Interviewer: An arginine sits beside a phenylalanine on a loop of our target, ureidoglycolate lyase. How does our 64-residue minibinder meet it?

The target: MNQRIALLIEPLEPSRFAPFGDVIEAAQARTVFSINTGTAQRFHDLAHIDTAQHGGRTVLSIFRAQPRRFPFAIDVIERHPLGSQAFYPLSGQPYLVIVSESPTHVPRAFAARADQGVNFHPGTWHHALIALNIECDFLVIDRDGGDENCDEARLSEAFVLLSPDAPAHSGSPR

The starting binder: EERYAILMIPLKEYEEAKEFLKKNGFKAIAQVFPEVGFVLLGFKEEEEQLKFLEEFQEYLERKQ

Co-folded model of the target and the binder:
């Protein structure tokens, strides 16, 4: 097949994203504490970080992404089966999050606001975050275990982001 | 296949952005995503995208 299929863009919302991971957003916290004698709030427990499997340790990193040009082809995805991987935006910009249930499913694309991060479950298939407007930095929290923790796969069909001439694919569940 | 440098802006800014593009001679294609509340503006040249970003942000700041 030579024709590319444009991915629908969905809002990043916890109910839509739940099969893939957590949405890190203060407004979505189930528990909020008033702390420090009322001078601060804690938006509690926004993500389940899982980095200890097989002797892993938690590491913090910065992911610096260059903005992409479009249409942008989504052709290779990856996963980290031994740990979760969290990203929180640091540059005040929106970005795109691409995930899939498997290499043979239609990937889903989410538009994330500048106040939303994500935490991929261990083993969630995803593409690298897509910066749009300018260079974007992300705080990353994930696993270092010294062992193999990255599977790559090629998608079964050709998908593109933001192609005005490509037929839309209606594969998003709703 | 034409490729674009894009800018994602809030949907509420789109009417002003559209008028600003026209008045200041910028050329962009637009794709509106109402469900997500954004508009994507596509520029053929990265220089034009960056120039628009700077000038439109400055314009919006002066309105306040």
């Amino acid at each position: 097949m030579n024709q590319r299929i444009a991915l629908l863009i969905e809002p990043l919302e916890p109910s839509r994203f739940a099969p893939f991971g957590d949405v890190i957003e203060a407004a979505q916290a189930r528990t909020v504490f008033s702390i420090n004698t009322g001078t601060a709030q804690r938006f509690h427990d926004l993500a389940h970080i899982d980095t200890a499997q097989h002797g892993g340790r938690t590491v913090l990193s910065i992911f610096r992404a260059q903005p992409r040009r479009f249409p942008f082809a989504i052709d290779v995805i990856e996963r980290h089966p031994l740990g979760s991987q969290a990203f929180y935006p640091l540059s005040g910009q929106p970005y795109l999050v691409i995930v899939s249930e498997s290499p043979t499913h239609v990937p889903r694309a989410f538009a994330a606001r500048a106040d939303q991060g994500v935490n991929f479950h261990p083993g969630t298939w995803h593409h690298a975050l897509i910066a749009l407007n300018i260079e974007c930095d992300f705080l990353v929290i994930d696993r270092d275990g010294g062992d193999e923790n990255c599977d790559e796969a090629r998608l079964s069909e050709a998908f593109v982001l933001l192609s005005p001439d490509a037929p839309a694919h209606s594969g998003s569940p709703r | 296949e034409e490729r674009y440098a894009i800018l994602m802006i809030p949907l509420k800014e789109y009417e002003e952005a559209k008028e600003f593009l026209k008045k200041n001679g910028f050329k962009a294609i637009a794709q509106v995503f109402p469900e997500v509340g954004f508009v994507l503006l596509g520029f053929k040249e990265e220089e034009e995208q960056l120039k628009f970003l700077e000038e439109f942000q400055e314009y919006l700041e002066r309105k306040q």

Designer: Its first strand runs past that pair, the target's Arg69 and Phe70, toward target Asn133, while binder Phe33, Glu35 and Val36 cover the patch around target Ile9 and Pro11. All structures and binding changes here are computed, not measured. Mutations go into the working design, the best binder so far, and carry forward only when I say so.

Interviewer: Is binding impaired by E1H+R3L?

Designer: No, it's predicted to be preserved. In the binder's opening loop, His1 loses a salt bridge to target Arg4, and Leu3 trades a backbone hydrogen bond to target Arg69 for packing.

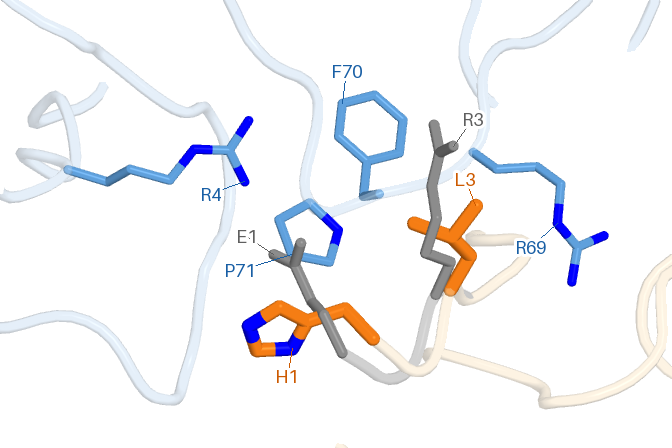
E1H+R3L, old side chains gray and new orange, with target Arg4 and Arg69 in blue. Only one of the repeated predictions is pictured each time, with dashes for its possible hydrogen bonds; some don't hold up in repeat predictions, and the text doesn't count them.

Interviewer: Tell me plainly whether R3Y+F33W+F38L helps or harms binding.

Designer: It harms predicted binding. Binder Phe33, on the second strand, normally rests against target Ile9 and Leu162. Tryptophan might crowd them, but this design has no reliable placement to check.

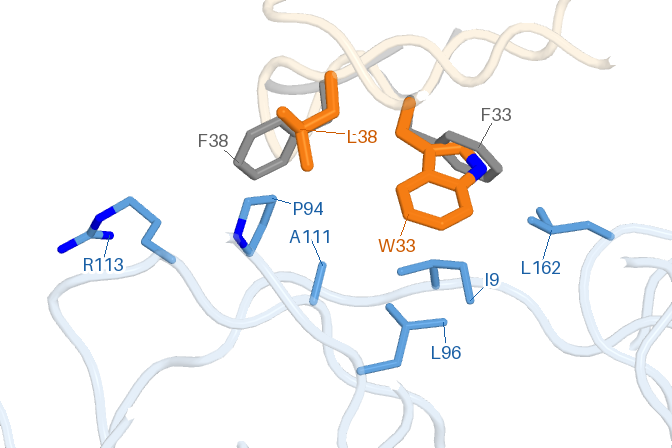
F33W+F38L with target Ile9, Pro94, Arg113 and Leu162.

Interviewer: Should I expect R3V+A5L to boost binding?

Designer: No, expect a decline. Both positions lie by target Arg69, where leucine may be too bulky a replacement for alanine, though the modelled complex is too uncertain to tell.

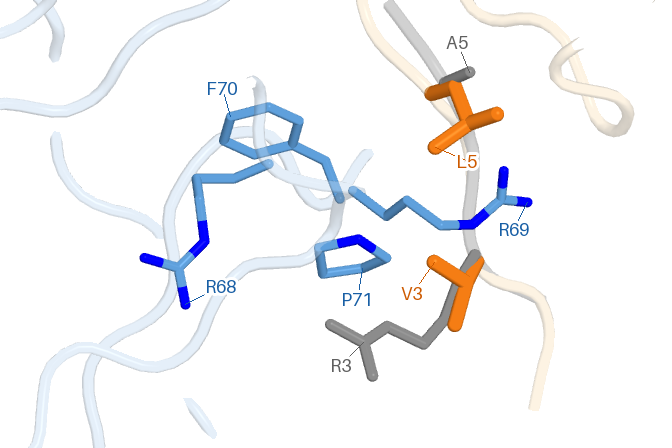
R3V+A5L laid onto the earlier pose, with target Arg69 and Phe70.

Interviewer: Is M8Q+Q49I likely to make the binder stickier?

Designer: No, it's predicted to be less sticky. Binder Met8 ordinarily nestles against target Pro94 and Leu132, and binder Gln49 hydrogen-bonds to target Asn133's backbone. Swapping their greasy and polar characters plausibly suits neither spot, but the new contacts are unknown.

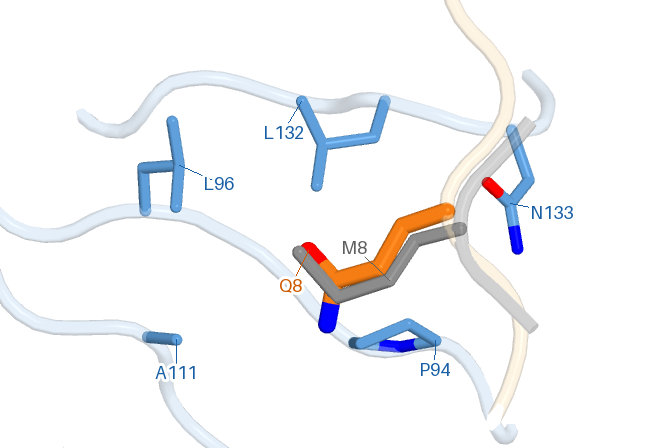
M8Q laid onto the earlier pose, with target Pro94, Leu132 and Asn133.

Interviewer: So if I introduce R3E+I6V, does binding go down?

Designer: No, predicted binding rises sharply, and this becomes the working design. Binder Glu3 keeps the backbone bond to target Arg69 and adds packing and a salt bridge, replacing like charges with opposite ones. On the first strand, Val6 touches target Leu132 as well as Phe70. Either mutation could contribute.

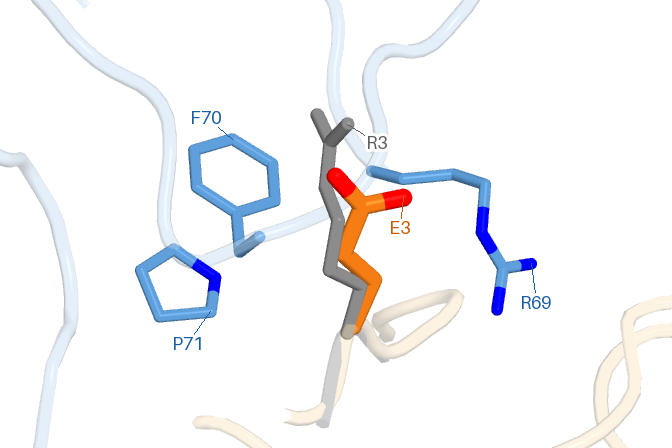
R3E with target Arg69, Phe70 and Pro71.

Interviewer: Is binding impaired by E1D+L7M+E35M?

Designer: Yes, severely, in the prediction. Binder Met7 still meets target Asn133, but Met35, in a loop, gives up the salt bridge to target Arg16. Its packing against target Glu10 and Pro11 may be poor compensation.

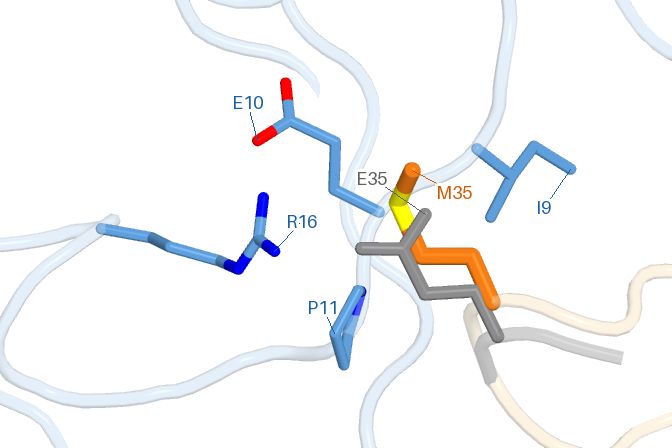
E35M with target Glu10, Pro11 and Arg16.

Interviewer: Does I29E+F38L help or harm?

Designer: It greatly harms modelled binding. On the binder's third strand, Phe38 lies against target Pro94 and Arg113, whereas the smaller leucine only grazes target Ala111, probably leaving a gap. Binder Glu29 makes no lasting contact.

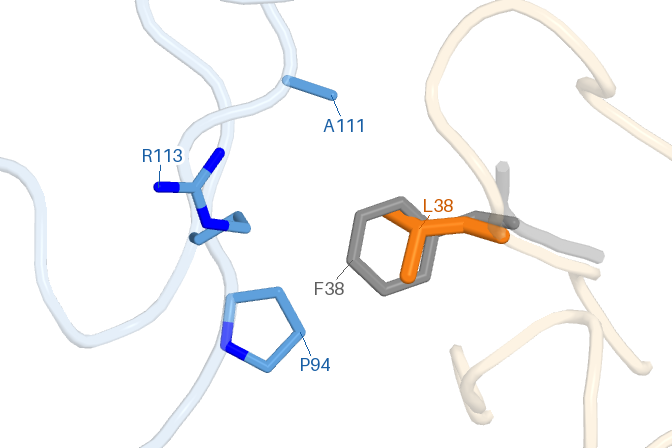
F38L with target Pro94, Ala111 and Arg113.

Interviewer: Should I expect a boost from V6I+Q31E?

Designer: No, expect weaker binding. Binder Ile6 keeps target Phe70 but loses Leu132, and Glu31, on the second strand, loses a faint contact with target Pro164.

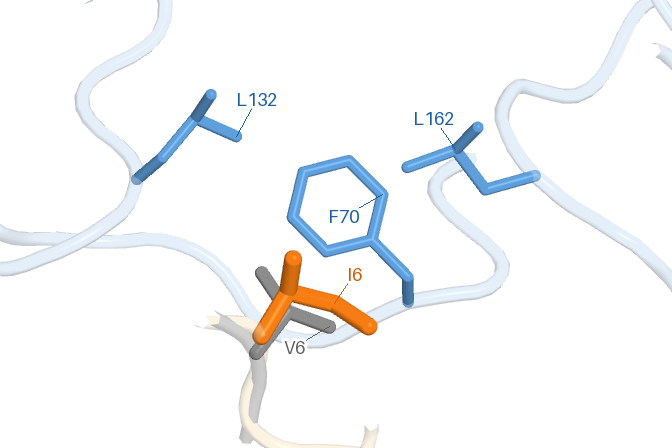
V6I with target Phe70, Leu132 and Leu162.

Interviewer: Is Y4R+Q49I likely to make the binder stickier?

Designer: No, far less sticky, by prediction. Binder Arg4 keeps the backbone pairing with target Phe70 and gains a salt bridge to target Asp165. But Ile49, on the second helix, has no amide to bond with target Asn133, and the binder shifts, which may outweigh that gain.

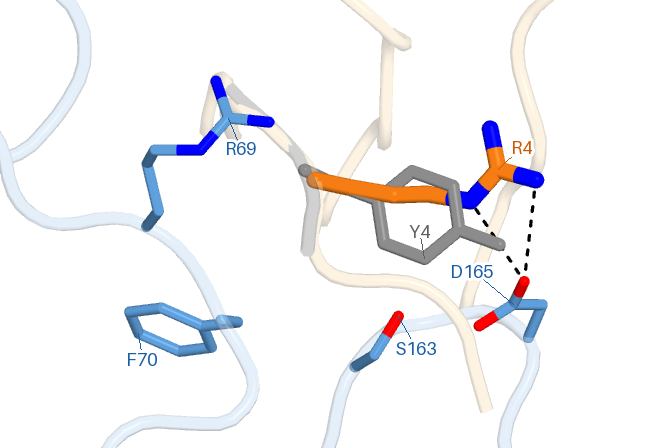
Y4R with target Phe70 and Asp165.

Interviewer: If I introduce V6I+E54K, does binding go down?

Designer: Yes, computed binding drops. Binder position 54 makes no steady contact either way, so suspicion falls on Ile6 again losing target Leu132, although the charge reversal could act indirectly.

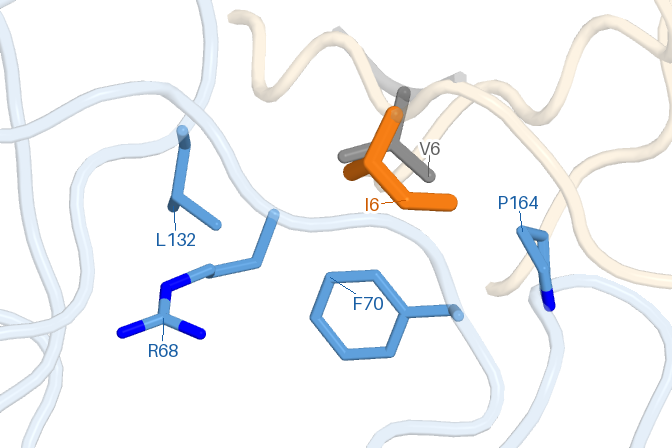
V6I with target Phe70 and Leu132.

Interviewer: Is binding impaired by V6I+Q49E?

Designer: Yes, the predicted loss is large. Binder Ile6 exchanges target Leu132 for Leu162, and binder Val36 leaves target Ile9. Binder Glu49 loses the bond to target Asn133's backbone, perhaps because its carboxylate cannot donate a hydrogen bond.

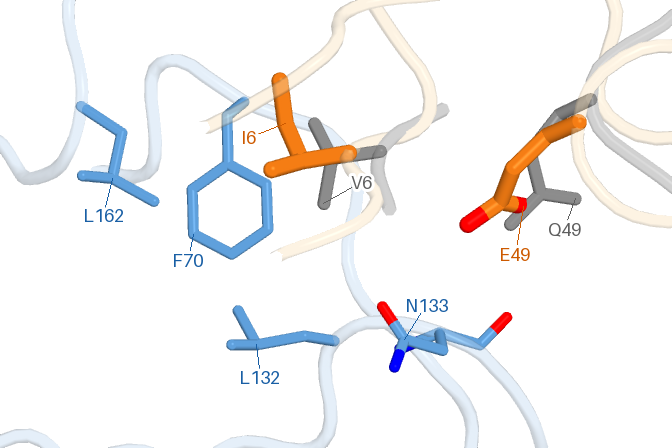
V6I+Q49E with target Phe70, Leu132, Asn133 and Leu162.

Interviewer: Tell me plainly whether A5S+L7A+L53F helps or harms.

Designer: It helps predicted binding, and all three join the working design. Binder Ser5's hydroxyl allows a hydrogen bond to target Arg69. On the second helix, Phe53 spreads across target Gln93, Asn133 and Ile134, where leucine only brushes the last. Binder Ala7 withdraws from Asn133, possibly making room for the ring.

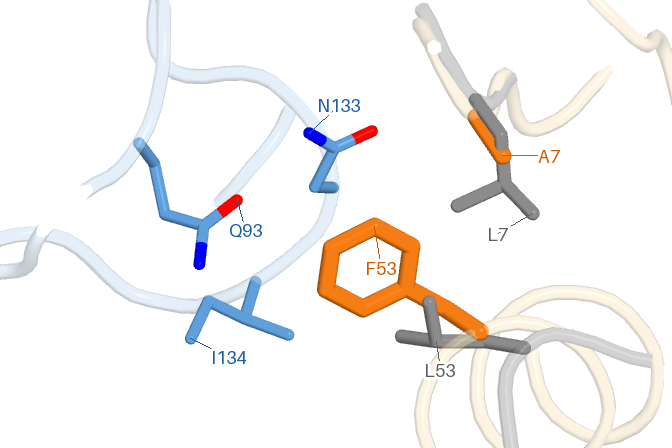
L7A+L53F with target Gln93, Asn133 and Ile134.

Interviewer: Should I expect E1N+E2Q+E45A to boost binding?

Designer: No, expect a steep decline. Binder Asn1 loses glutamate's contacts with target Arg4 and Pro71, and binder Glu3 and Lys44 lose their backbone bonds to target Arg69. Removing three acids from these loops probably weakens attraction to the arginines.

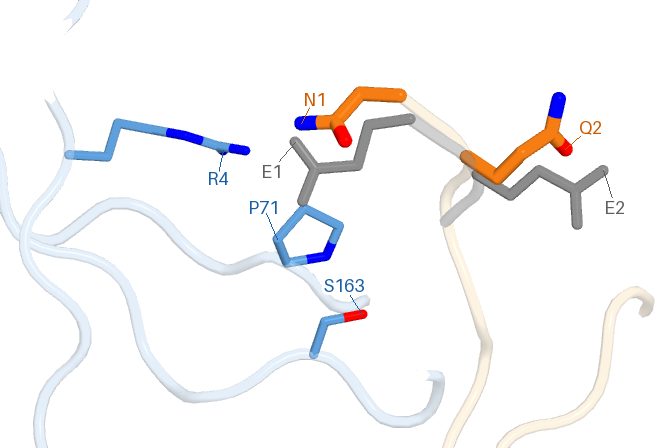
E1N+E2Q with target Arg4 and Pro71.

Interviewer: Is F33L+E46P likely to make it stickier?

Designer: Yes, it's predicted to be stickier, and both carry forward. Binder Pro46 presses against target Arg69 from the start of the second helix, where proline generally fits well. The binder shifts, with Glu3 regaining packing against target Arg69 and Val6 against target Leu132. Binder Leu33 keeps target Ile9 but loses Leu162, so its own contribution is unclear.

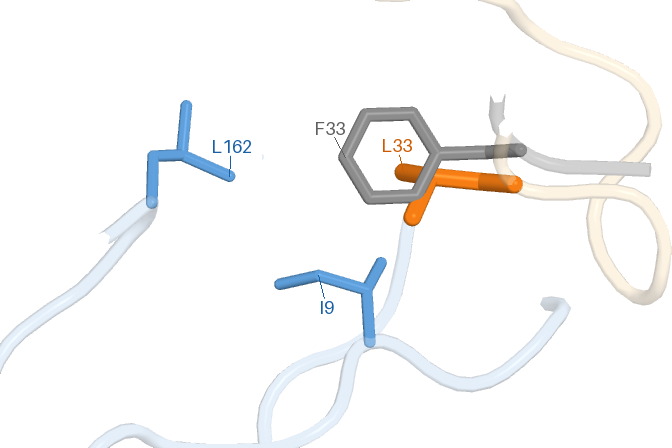
F33L with target Ile9 and Leu162.

Interviewer: So with Y4W+V32R, does binding go down?

Designer: No, it's expected to hold steady. Binder Trp4 loses packing against target Pro164 but retains the bond to target Phe70, which involves only backbone atoms. Binder position 32 stays out of contact.

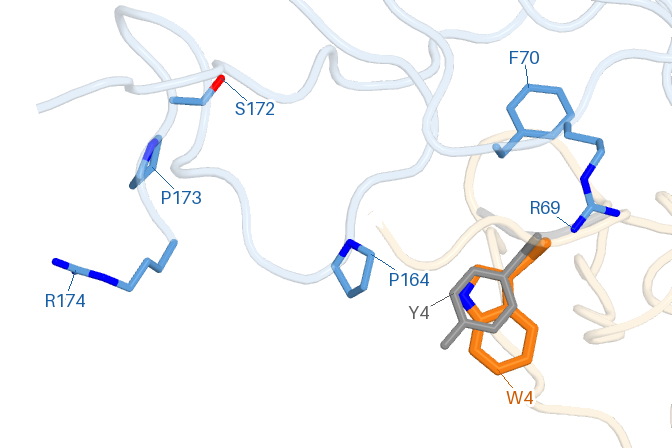
Y4W with target Phe70 and Pro164.

Interviewer: Is binding impaired by S5A+F53L?

Designer: Yes, modelled binding suffers. Binder Ala5 lacks the hydroxyl for target Arg69, and Leu53 reaches target Asn133 but neither Gln93 nor Ile134. This reversal supports serine and phenylalanine as a pair, without separating them.

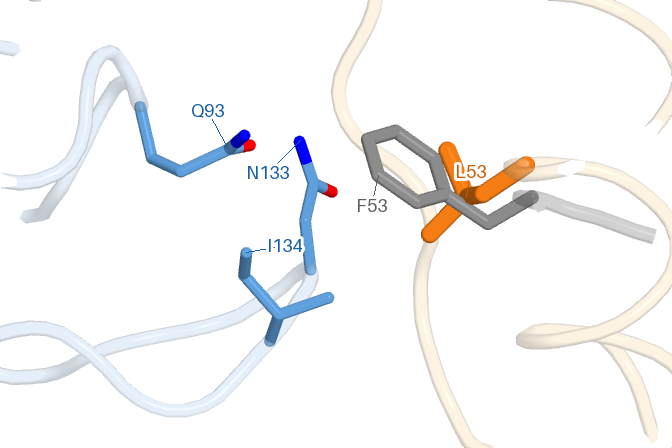
F53L with target Gln93, Asn133 and Ile134.

Interviewer: Plainly, does E2K+M8V help or harm?

Designer: It harms, the prediction says. Binder Val8 keeps target Pro94, Leu132 and Asn133 but falls short of Leu96, which the longer methionine reaches. Binder Lys2 remains peripheral, though its positive charge could also matter.

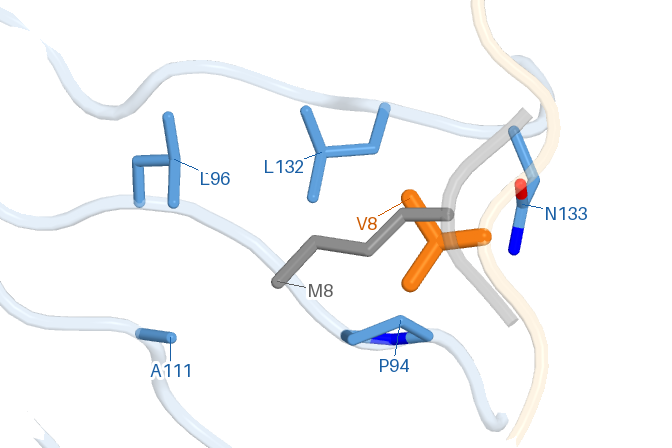
M8V with target Pro94, Leu96 and Leu132.

Interviewer: Should I expect a boost from E1D+Y4F+F43P?

Designer: No, expect a large decline. Proline at binder position 43 removes a backbone hydrogen-bond donor and may distort the third strand, but there is no dependable structure of the complex to explain the result.

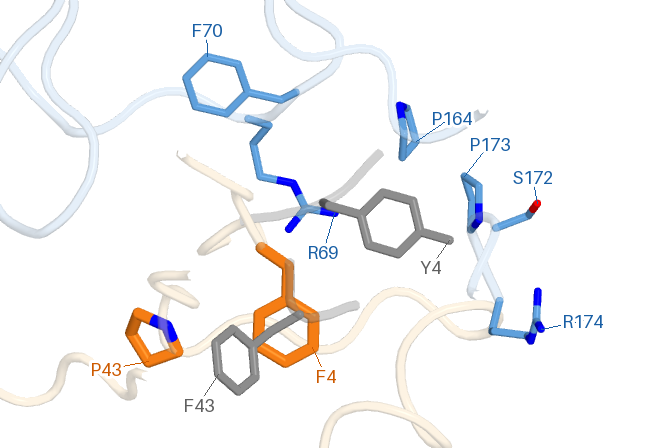
Y4F+F43P laid onto the earlier pose, with target Arg69, Phe70 and Pro164.

Interviewer: Which design comes out best?

Designer: The one carrying R3E+A5S+I6V+L7A+F33L+E46P+L53F. It has a confidently modelled interface and is predicted to bind far better than the start.

Its sequence: EEEYSVAMIPLKEYEEAKEFLKKNGFKAIAQVLPEVGFVLLGFKEPEEQLKFFEEFQEYLERKQ

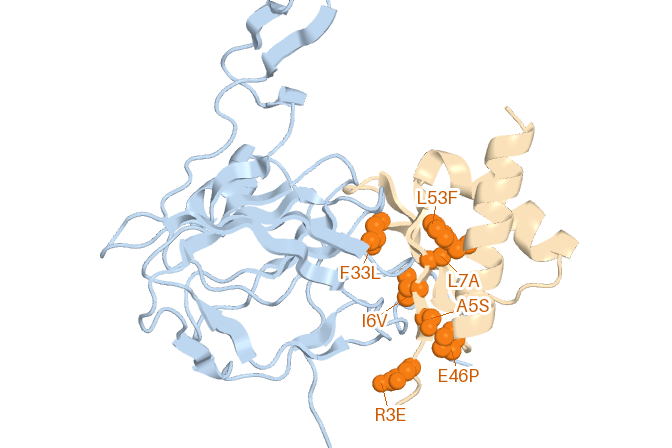
The final complex, target pale blue and binder pale orange, with side chains changed from the start as orange spheres.

Interviewer: What does this target want from a binder?

Designer: The predictions favor surrounding target Arg69 with an acid at binder position 3, a small hydroxyl at 5 and proline at 46, while the backbone of an aromatic residue at 4 pairs with target Phe70. For hydrophobic packing, they favor a compact Val6, a long Met8 and rings at 38 and 53, supported by binder Leu33, Val36 and Leu40. The polar anchors are binder Glu35 against target Arg16 and binder Gln49 against target Asn133's backbone.

Since the mutations come in groups, each preference is an inference. Still, the predictions argue against stripping acids from the binder's loops, restoring isoleucine at 6, shrinking 8, 38 or 53, or replacing the amide at 49.